# Side-chain requirements for a nanobody against a bacterial copper-binding protein

A tryptophan, set in a loop between a lysine and a proline and with methionines on either side, is the most distinctive residue of the site examined here. The target is a copper-binding protein from a Betaproteobacteria bacterium, possibly one domain of it, and the binder is a 118-residue nanobody. All structures and outcomes are computed predictions, and none comes from an assay.

Target sequence: MEMKGVGADKKSEAQSHKGIGTVKKIDPASGKVTIAHGPIATMKWPAMNMTFTVKDKALLGKFSQDKKVEFEFVEQGSDYLITSVK

Starting nanobody: QVQLVETGGGLVQAGGSLRLSCATSGFTFTNPIMGWYRQAPGKERELVASIINGVYARYADSVKGRFTISRDNAKNTISLEMNSLKPDDTAVYYCNIKDLDSSADGNWGQGTQVTVSS

Here is the predicted structure of the unmutated complex.
Amino acid sequence: MEMKGVGADKKSEAQSHKGIGTVKKIDPASGKVTIAHGPIATMKWPAMNMTFTVKDKALLGKFSQDKKVEFEFVEQGSDYLITSVK
Amino acid sequence: QVQLVETGGGLVQAGGSLRLSCATSGFTFTNPIMGWYRQAPGKERELVASIINGVYARYADSVKGRFTISRDNAKNTISLEMNSLKPDDTAVYYCNIKDLDSSADGNWGQGTQVTVSS
Repeated sequence: MEMKGVGADKKSEAQSHKGIGTVKKIDPASGKVTIAHGPIATMKWPAMNMTFTVKDKALLGKFSQDKKVEFEFVEQGSDYLITSVK
Repeated sequence: QVQLVETGGGLVQAGGSLRLSCATSGFTFTNPIMGWYRQAPGKERELVASIINGVYARYADSVKGRFTISRDNAKNTISLEMNSLKPDDTAVYYCNIKDLDSSADGNWGQGTQVTVSS
């Protein structure tokens, strides 16, 4: 029996969550993007506006006002960090 | 200005219960998320429970079925009912409030110590 889960650490990467929504506000100075997103079941979030952090300037450049986006994020402390966007 | 004050911590034996309260004041957030986080010595602060609109509660896997978060809007308080406490629940517990619609950082209380003896 060879089980990767026996005594092994779960990977250190935070669980990724997926969302779909429309960009409502971008603050380039703080790296914050507010998105009106649909429900996100893995977070038990209803449809709502939510402000996310984008640390990567290249990734931040993919957001624009009123653009519909599909995005992924992770929870870090009390922050929600976007890790990808389409 | 936002003020958060945690109360209700203390020393309790394993299997026991505590109820934490967080008095909140000075906020005008239109869409707040409120939550409880904890930090044990040498560990990073982690989410315990959060609640949106007093209704949409989420829990860390380690506390599901044992802890309950609730919000009393009339009294501007959030509470964490902790049952079946374990030594691993020992930590400083902090409440946090953040406006989901703004770039403003969240607000933290001073913390209350919870110690669970075996």

Numbering is sequential along each chain and follows no antibody scheme. Each round mutates the parent, the best design so far, and is judged against it.

At the start, the binder's CDR2 covers target M43, W45, P46 and M48. CDR3 lies along the target strand bearing M50 and T51 and also reaches target K32, S78 and D79. Framework residues Y37 and W108 rest against target S78.

## 1. R58L

R58L, in CDR2, is predicted to be damaging. The arginine lies against target M43 and forms a salt bridge with target E75, whereas the leucine variant has no reliable placement. Leucine could suit a methionine but cannot pair with a carboxylate, so the lost charge is a plausible cause.

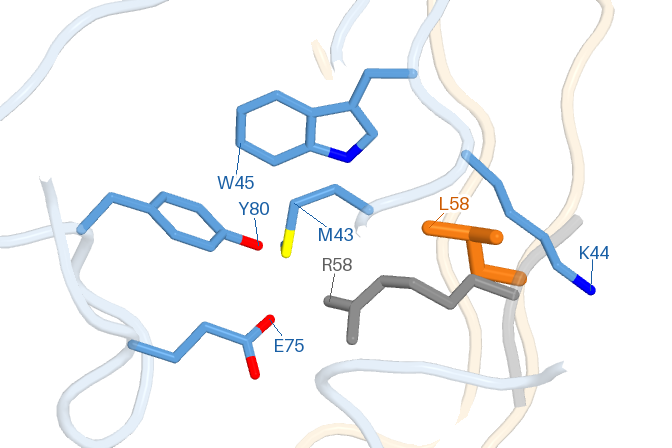
R58L near target M43, W45 and E75, with the old side chain gray, the new one orange and target residues blue. These views use one predicted model apiece and draw its polar contacts as dashes; a bond that most other predictions lack is treated as absent in the text.

## 2. I52L, K98Y and D101H

The combination of I52L in CDR2 with K98Y and D101H in CDR3 is expected to be damaging. In the parent, I52 contacts target W45 and M48, K98 bonds to target D79 and the S78 backbone, and D101 only grazes the target. The variant cannot be placed with confidence. Tyrosine forfeits the salt bridge, but the mutations' effects cannot be separated.

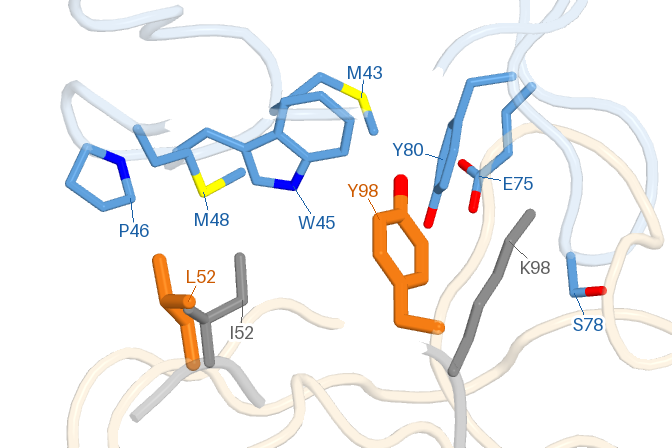
I52L and K98Y, laid onto the parent's pose, near target W45, M48 and S78.

## 3. I52V

On its own, I52V is predicted to be tolerated, with no clear change. The shorter valine keeps target M48 and exchanges W45 for P46, while binder D105 comes near the like-charged target D79. This nonpolar patch seems to accept either branched side chain. The parent keeps isoleucine.

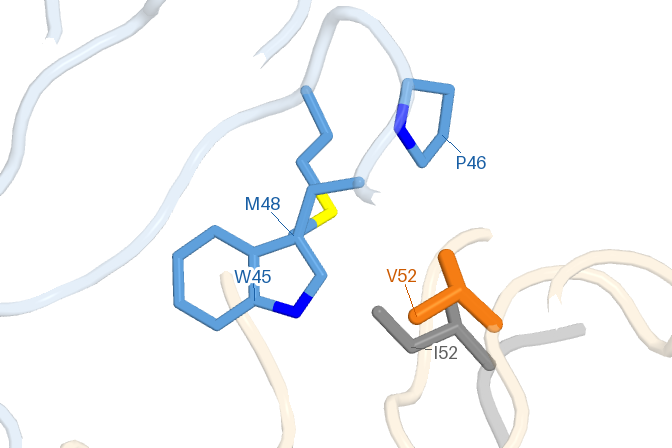
I52V beside target W45, P46 and M48.

## 4. V55R, A57I and D105P

V55R and A57I in CDR2, with D105P in CDR3, are predicted to be advantageous, and all three are carried forward. Position 55 has no lasting contact before or after, position 57 still only brushes target K44, and position 105 loses its faint contact with target K32. The contacts do not explain the gain. Proline may stiffen CDR3, but no single mutation can be credited.

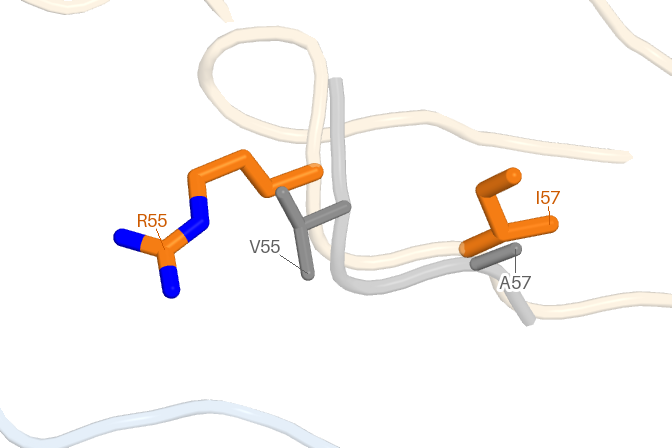
A57I and V55R, with no target residue near enough to draw.

## 5. I33K

In CDR1, I33K is computed to be damaging. Isoleucine scarcely reaches target Y80, whereas lysine lies against it and donates a hydrogen bond. Meanwhile binder L100 loses its contact with target M48. The new bond evidently does not ensure a gain in this parent, and the lysine is not retained.

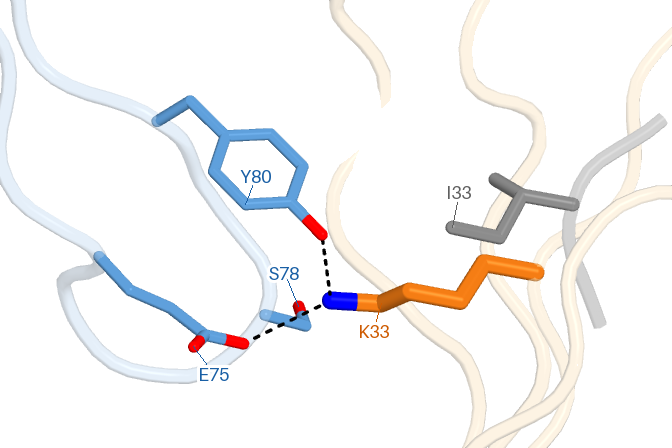
I33K near target E75, S78 and Y80.

## 6. I33D

The prediction for I33D is severely damaging. The slight contact with target Y80 gives way to a complex with no dependable pose. A short acidic side chain may be poorly accommodated on a face of the target that also carries E75 and D79.

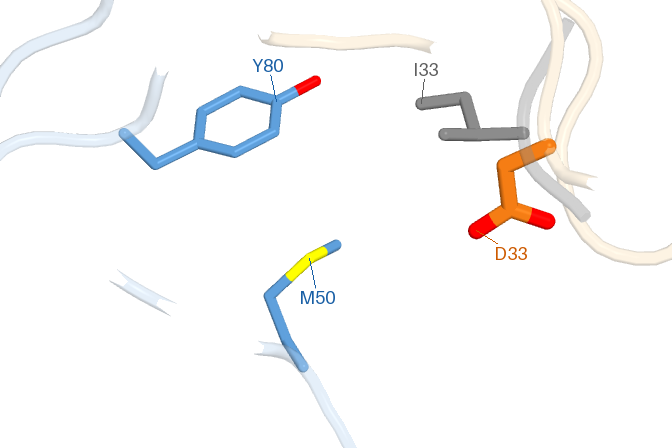
I33D, laid onto the parent's pose, near target M50 and Y80.

## 7. R58I, L100F and S102N

Together, R58I and the CDR3 mutations L100F and S102N are predicted to be highly damaging. The parent's L100 sits on target M48 and M50, and the backbones of L100 and S102 both bond to target T51. No trustworthy pose remains. Losing the arginine's salt bridge recalls round 1, although the bulkier phenylalanine or the asparagine may also contribute.

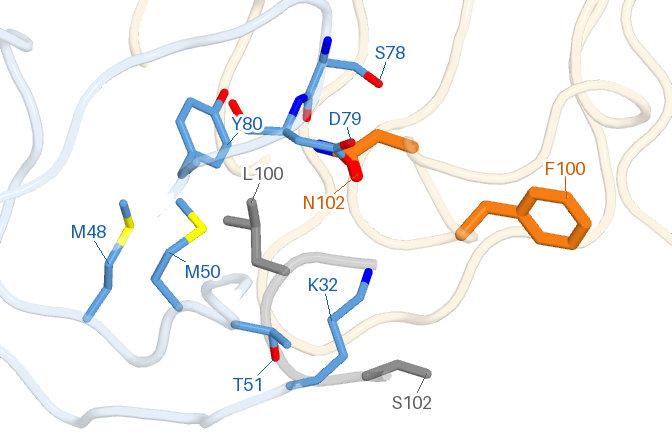
L100F and S102N, laid onto the parent's pose, near target M48, M50 and T51.

## 8. Y56W, D101N and S102N

Y56W in CDR2, combined with D101N and S102N, is expected to be tolerated, leaving the parent in place. Tryptophan rests on target P46 as tyrosine does, consistent with the favorable packing of aromatic rings on proline. Binder N101 remains marginal, and N102 packs against target T51 in place of a backbone hydrogen bond. Binder I33 gains target M50 as S103 leaves target K32, and these exchanges may roughly cancel.

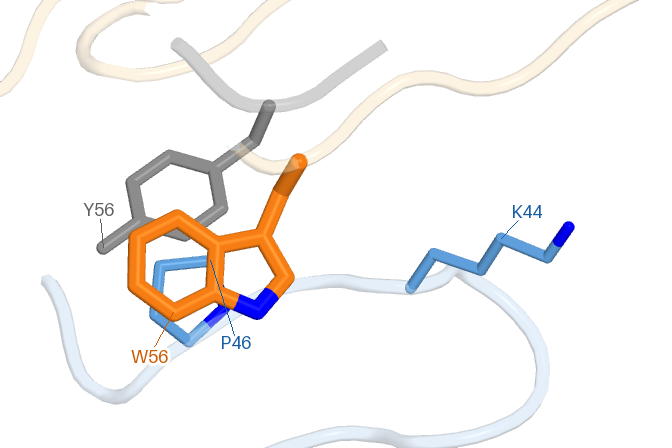
Y56W beside target K44 and P46.

## 9. P32Y

The CDR1 mutation P32Y is predicted to be strongly advantageous and enters the parent. Neither proline nor tyrosine holds a steady contact with the target. The neighboring binder N31, however, gains a hydrogen bond to the backbone of target N49, while L100 releases target M48 and S102 loses its bond to target T51. The benefit is probably indirect, perhaps because replacing proline lets CDR1 settle differently.

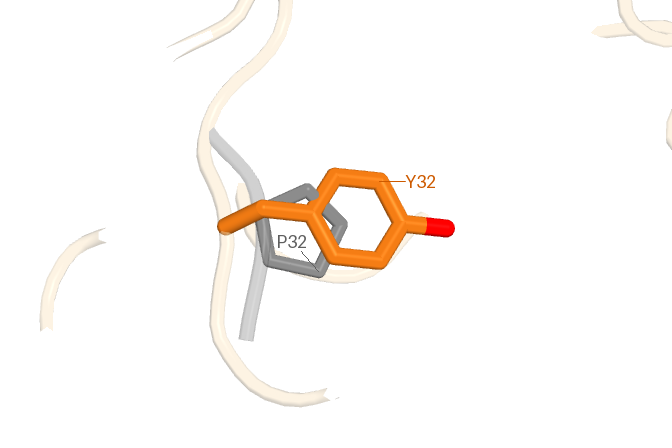
P32Y, with no target residue near enough to draw.

## 10. S103Y

A severely damaging effect is predicted for S103Y in CDR3. In this parent, serine hydrogen-bonds to target D27 and nestles against D27 and K32. Tyrosine keeps that packing and extends to target K25 and the I26 backbone, but loses the bond to D27. The wider reach brings no benefit, possibly because the ring is too large for this spot.

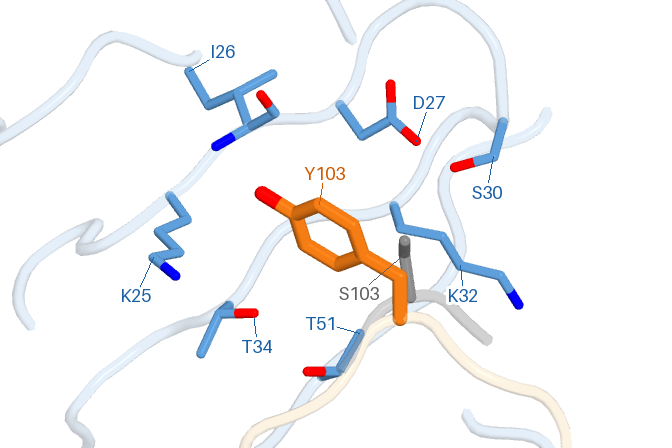
S103Y among target K25, I26, D27 and K32.

## 11. I33F, I52D and Y56W

I33F, I52D and Y56W are jointly computed to be very damaging. The parent's contacts with target Y80, W45, M48 and P46 give way to an uncertain pose. Y56W belongs to the tolerated set of round 8, so suspicion falls on the others. Aspartate would press a charge against a nonpolar patch, though a cost from phenylalanine cannot be excluded.

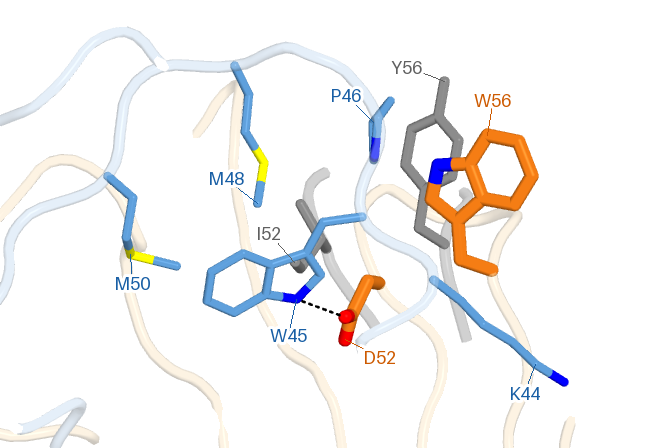
I52D and Y56W near target W45, P46 and M48.

## 12. Y56D, L100V and D101E

The set Y56D, L100V and D101E is predicted to be severely damaging, and no convincing complex forms. Aspartate removes the ring that covers target P46, valine shortens the side chain on target M50, and glutamate lengthens a marginal residue. Lost nonpolar packing is a reasonable, though unisolated, explanation.

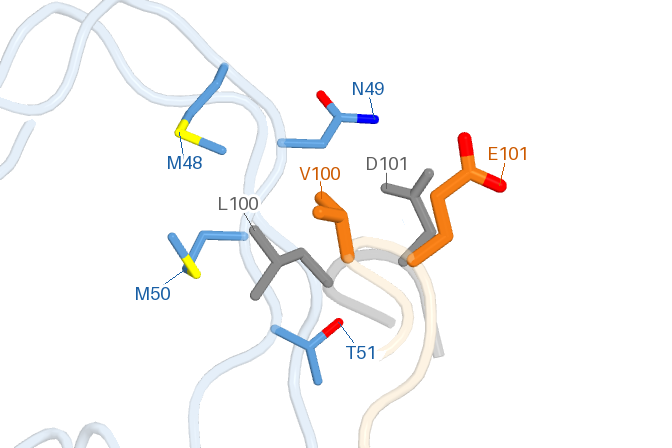
L100V and D101E, laid onto the parent's pose, near target N49, M50 and T51.

## 13. K98D

Taken alone, K98D is expected to be highly damaging. Lysine donates a hydrogen bond to the backbone of target S78 and pairs with target D79. Aspartate can do neither and should repel D79, which probably explains why the variant finds no reliable pose.

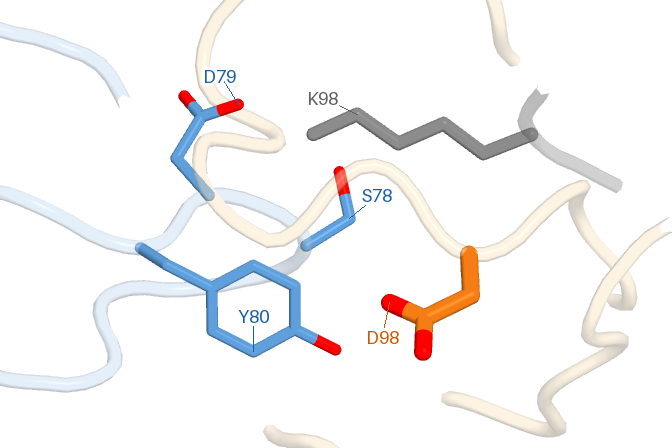
K98D, laid onto the parent's pose, near target S78, D79 and Y80.

## 14. Y56K, L100T and S102N

With Y56K, L100T and S102N, the predicted result is severely damaging, and the pose is unresolved. Binder S102 only skims target T51 in this parent. As in round 12, the ring on target P46 and the leucine on target M50 disappear together, here for more polar residues, so their contributions remain entangled.

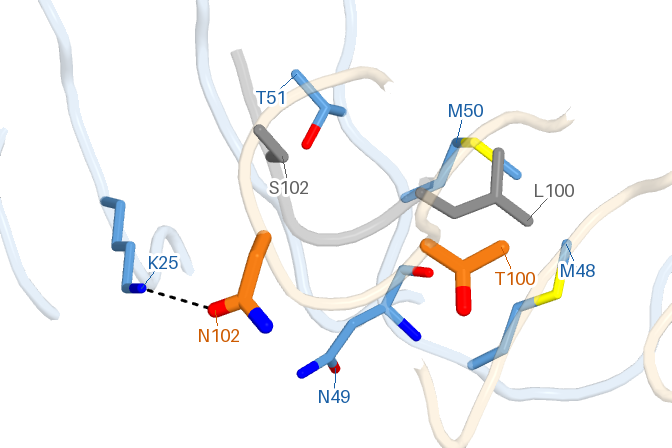
L100T and S102N near target M48, M50 and T51.

## 15. I52V, Y56F and S103E

Combining I52V, Y56F and S103E is predicted to be very damaging. The binder shifts: V52 contacts target P46 in place of W45 and M48, F56 leaves P46, and E103 trades target D27 and K32 for K24, K25 and T34. New backbone bonds form to target S78 and N49, but binder N31 and K98 lose their hydrogen bonds. Repulsion between glutamate and target D27 may drive the movement, although S103E is not tested alone.

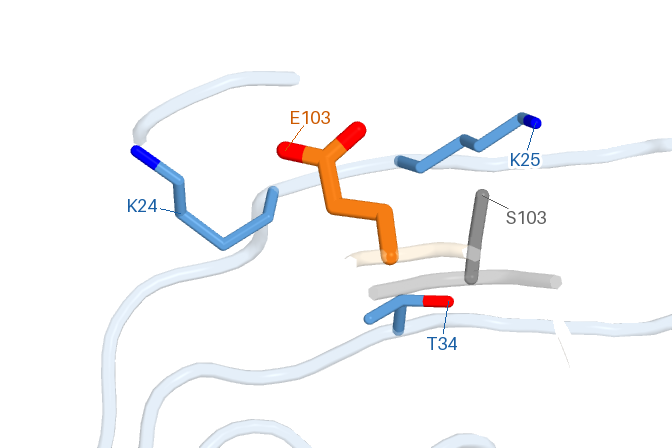
S103E near target K24, K25 and T34, with the old binder laid onto the new pose.

## 16. I33K

Introduced into the current parent, I33K is predicted to be advantageous and is carried forward. Where isoleucine hardly meets target Y80, lysine hydrogen-bonds to both Y80 and the target's S78 backbone. This parent differs from that of round 5 only by P32Y, which suggests that the neighboring residue determines how well the lysine is presented.

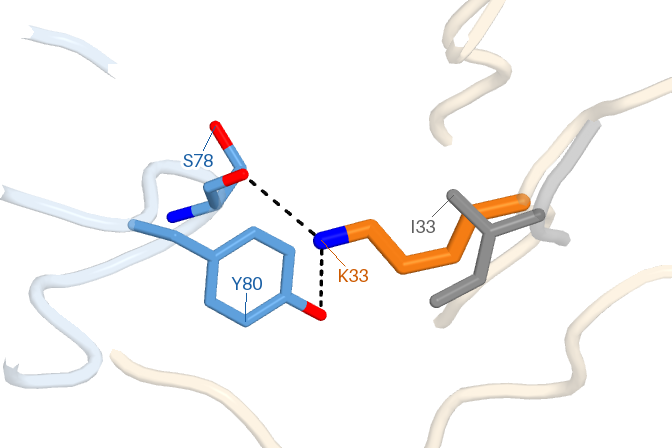
I33K beside target S78 and Y80.

## 17. S103A

S103A is computed to be tolerated, with essentially no change, and serine stays. Alanine gives up the hydrogen bond to target D27 but still fits against target D27 and K32. Read alongside the tyrosine and glutamate variants, this implies that small size matters more than the hydroxyl.

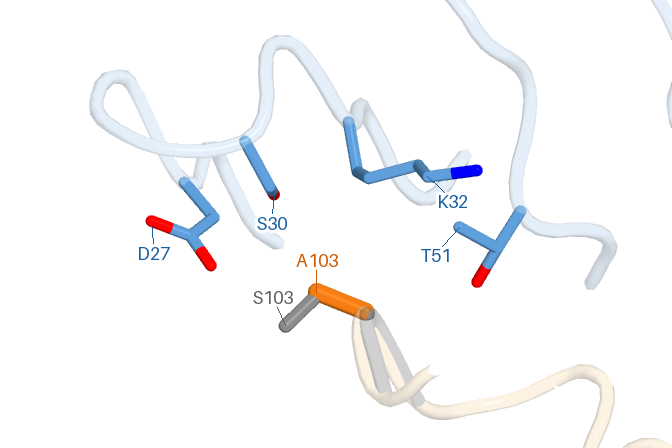
S103A beside target D27 and K32.

## 18. L100G

For L100G, the prediction is severely damaging. Glycine preserves the backbone bonds to target T51 but has no side chain to cover target M50. Binder K98 now packs on M50 and loses its bonds to target S78 and D79, and binder K33 also releases the S78 backbone. Leucine thus appears both to cover the methionine and to keep nearby side chains in position.

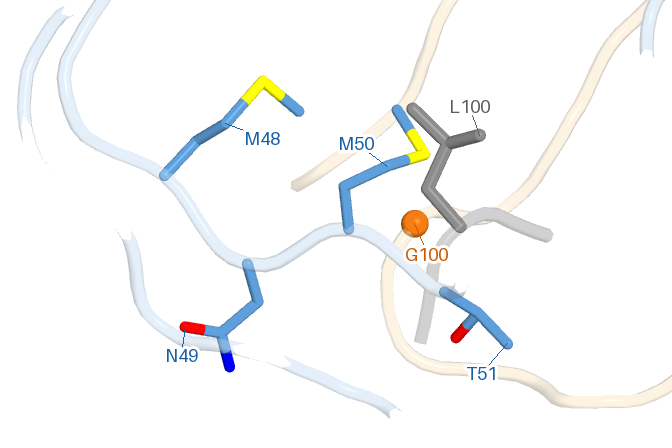
L100G near target M48, M50 and T51.

## 19. S102D

S102D is predicted to be highly damaging. In this parent the serine's backbone bonds to target T51, but the aspartate variant has no credible pose. Since neutral asparagine is tolerated within the set of round 8, the added charge beside binder D101 may be responsible, though the contacts do not establish this.

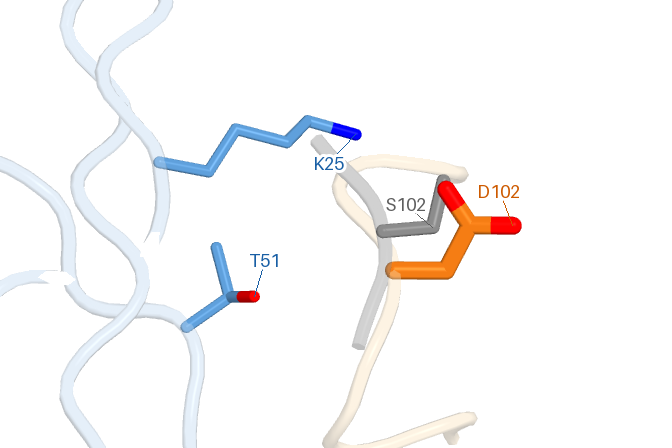
S102D, laid onto the parent's pose, near target K25 and T51.

## The final design

The best design overall is that of round 16, which carries P32Y, I33K, V55R, A57I and D105P. It is predicted to be strongly advantageous relative to the start, and its interface is modelled with confidence.

Final nanobody: QVQLVETGGGLVQAGGSLRLSCATSGFTFTNYKMGWYRQAPGKERELVASIINGRYIRYADSVKGRFTISRDNAKNTISLEMNSLKPDDTAVYYCNIKDLDSSAPGNWGQGTQVTVSS

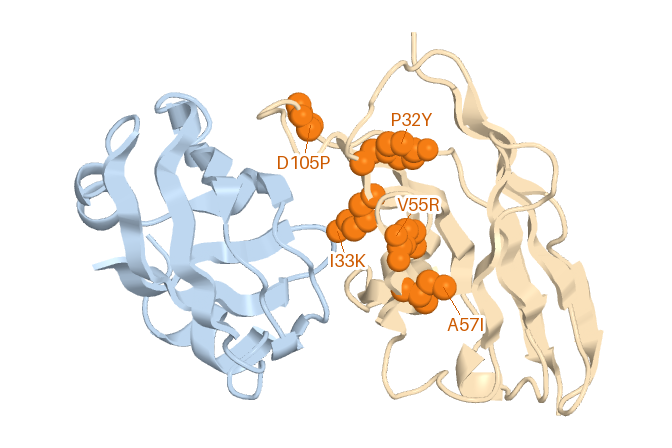
The final complex, with the target pale blue, the binder pale orange and side chains that differ from the start as orange spheres.

## What the target asks of a binder

The predictions favor positive side chains facing the target's acidic residues: binder R58 for E75, and K98 for D79 and the S78 backbone. Binder K33 adds bonds to target S78 and Y80, but helps only once tyrosine replaces proline at binder position 32, a change that also brings N31 to the backbone of target N49.

They also favor nonpolar cover, with isoleucine or valine at binder position 52 near target W45, an aromatic ring at 56 on target P46, and leucine at 100 on target M50. The CDR3 backbone should remain paired with target T51, with serine or alanine at 103 beside target D27 and K32. In the final model, framework Y37 and W108 still rest on target S78, and binder D101 bonds to target K25 and N49.

The changes to avoid are acidic residues at binder positions 33, 98 and 102, leucine in place of R58, glycine at 100 and a bulky ring at 103. Charges at 52 and 56 also appear unfavorable, although that evidence comes only from combined mutations.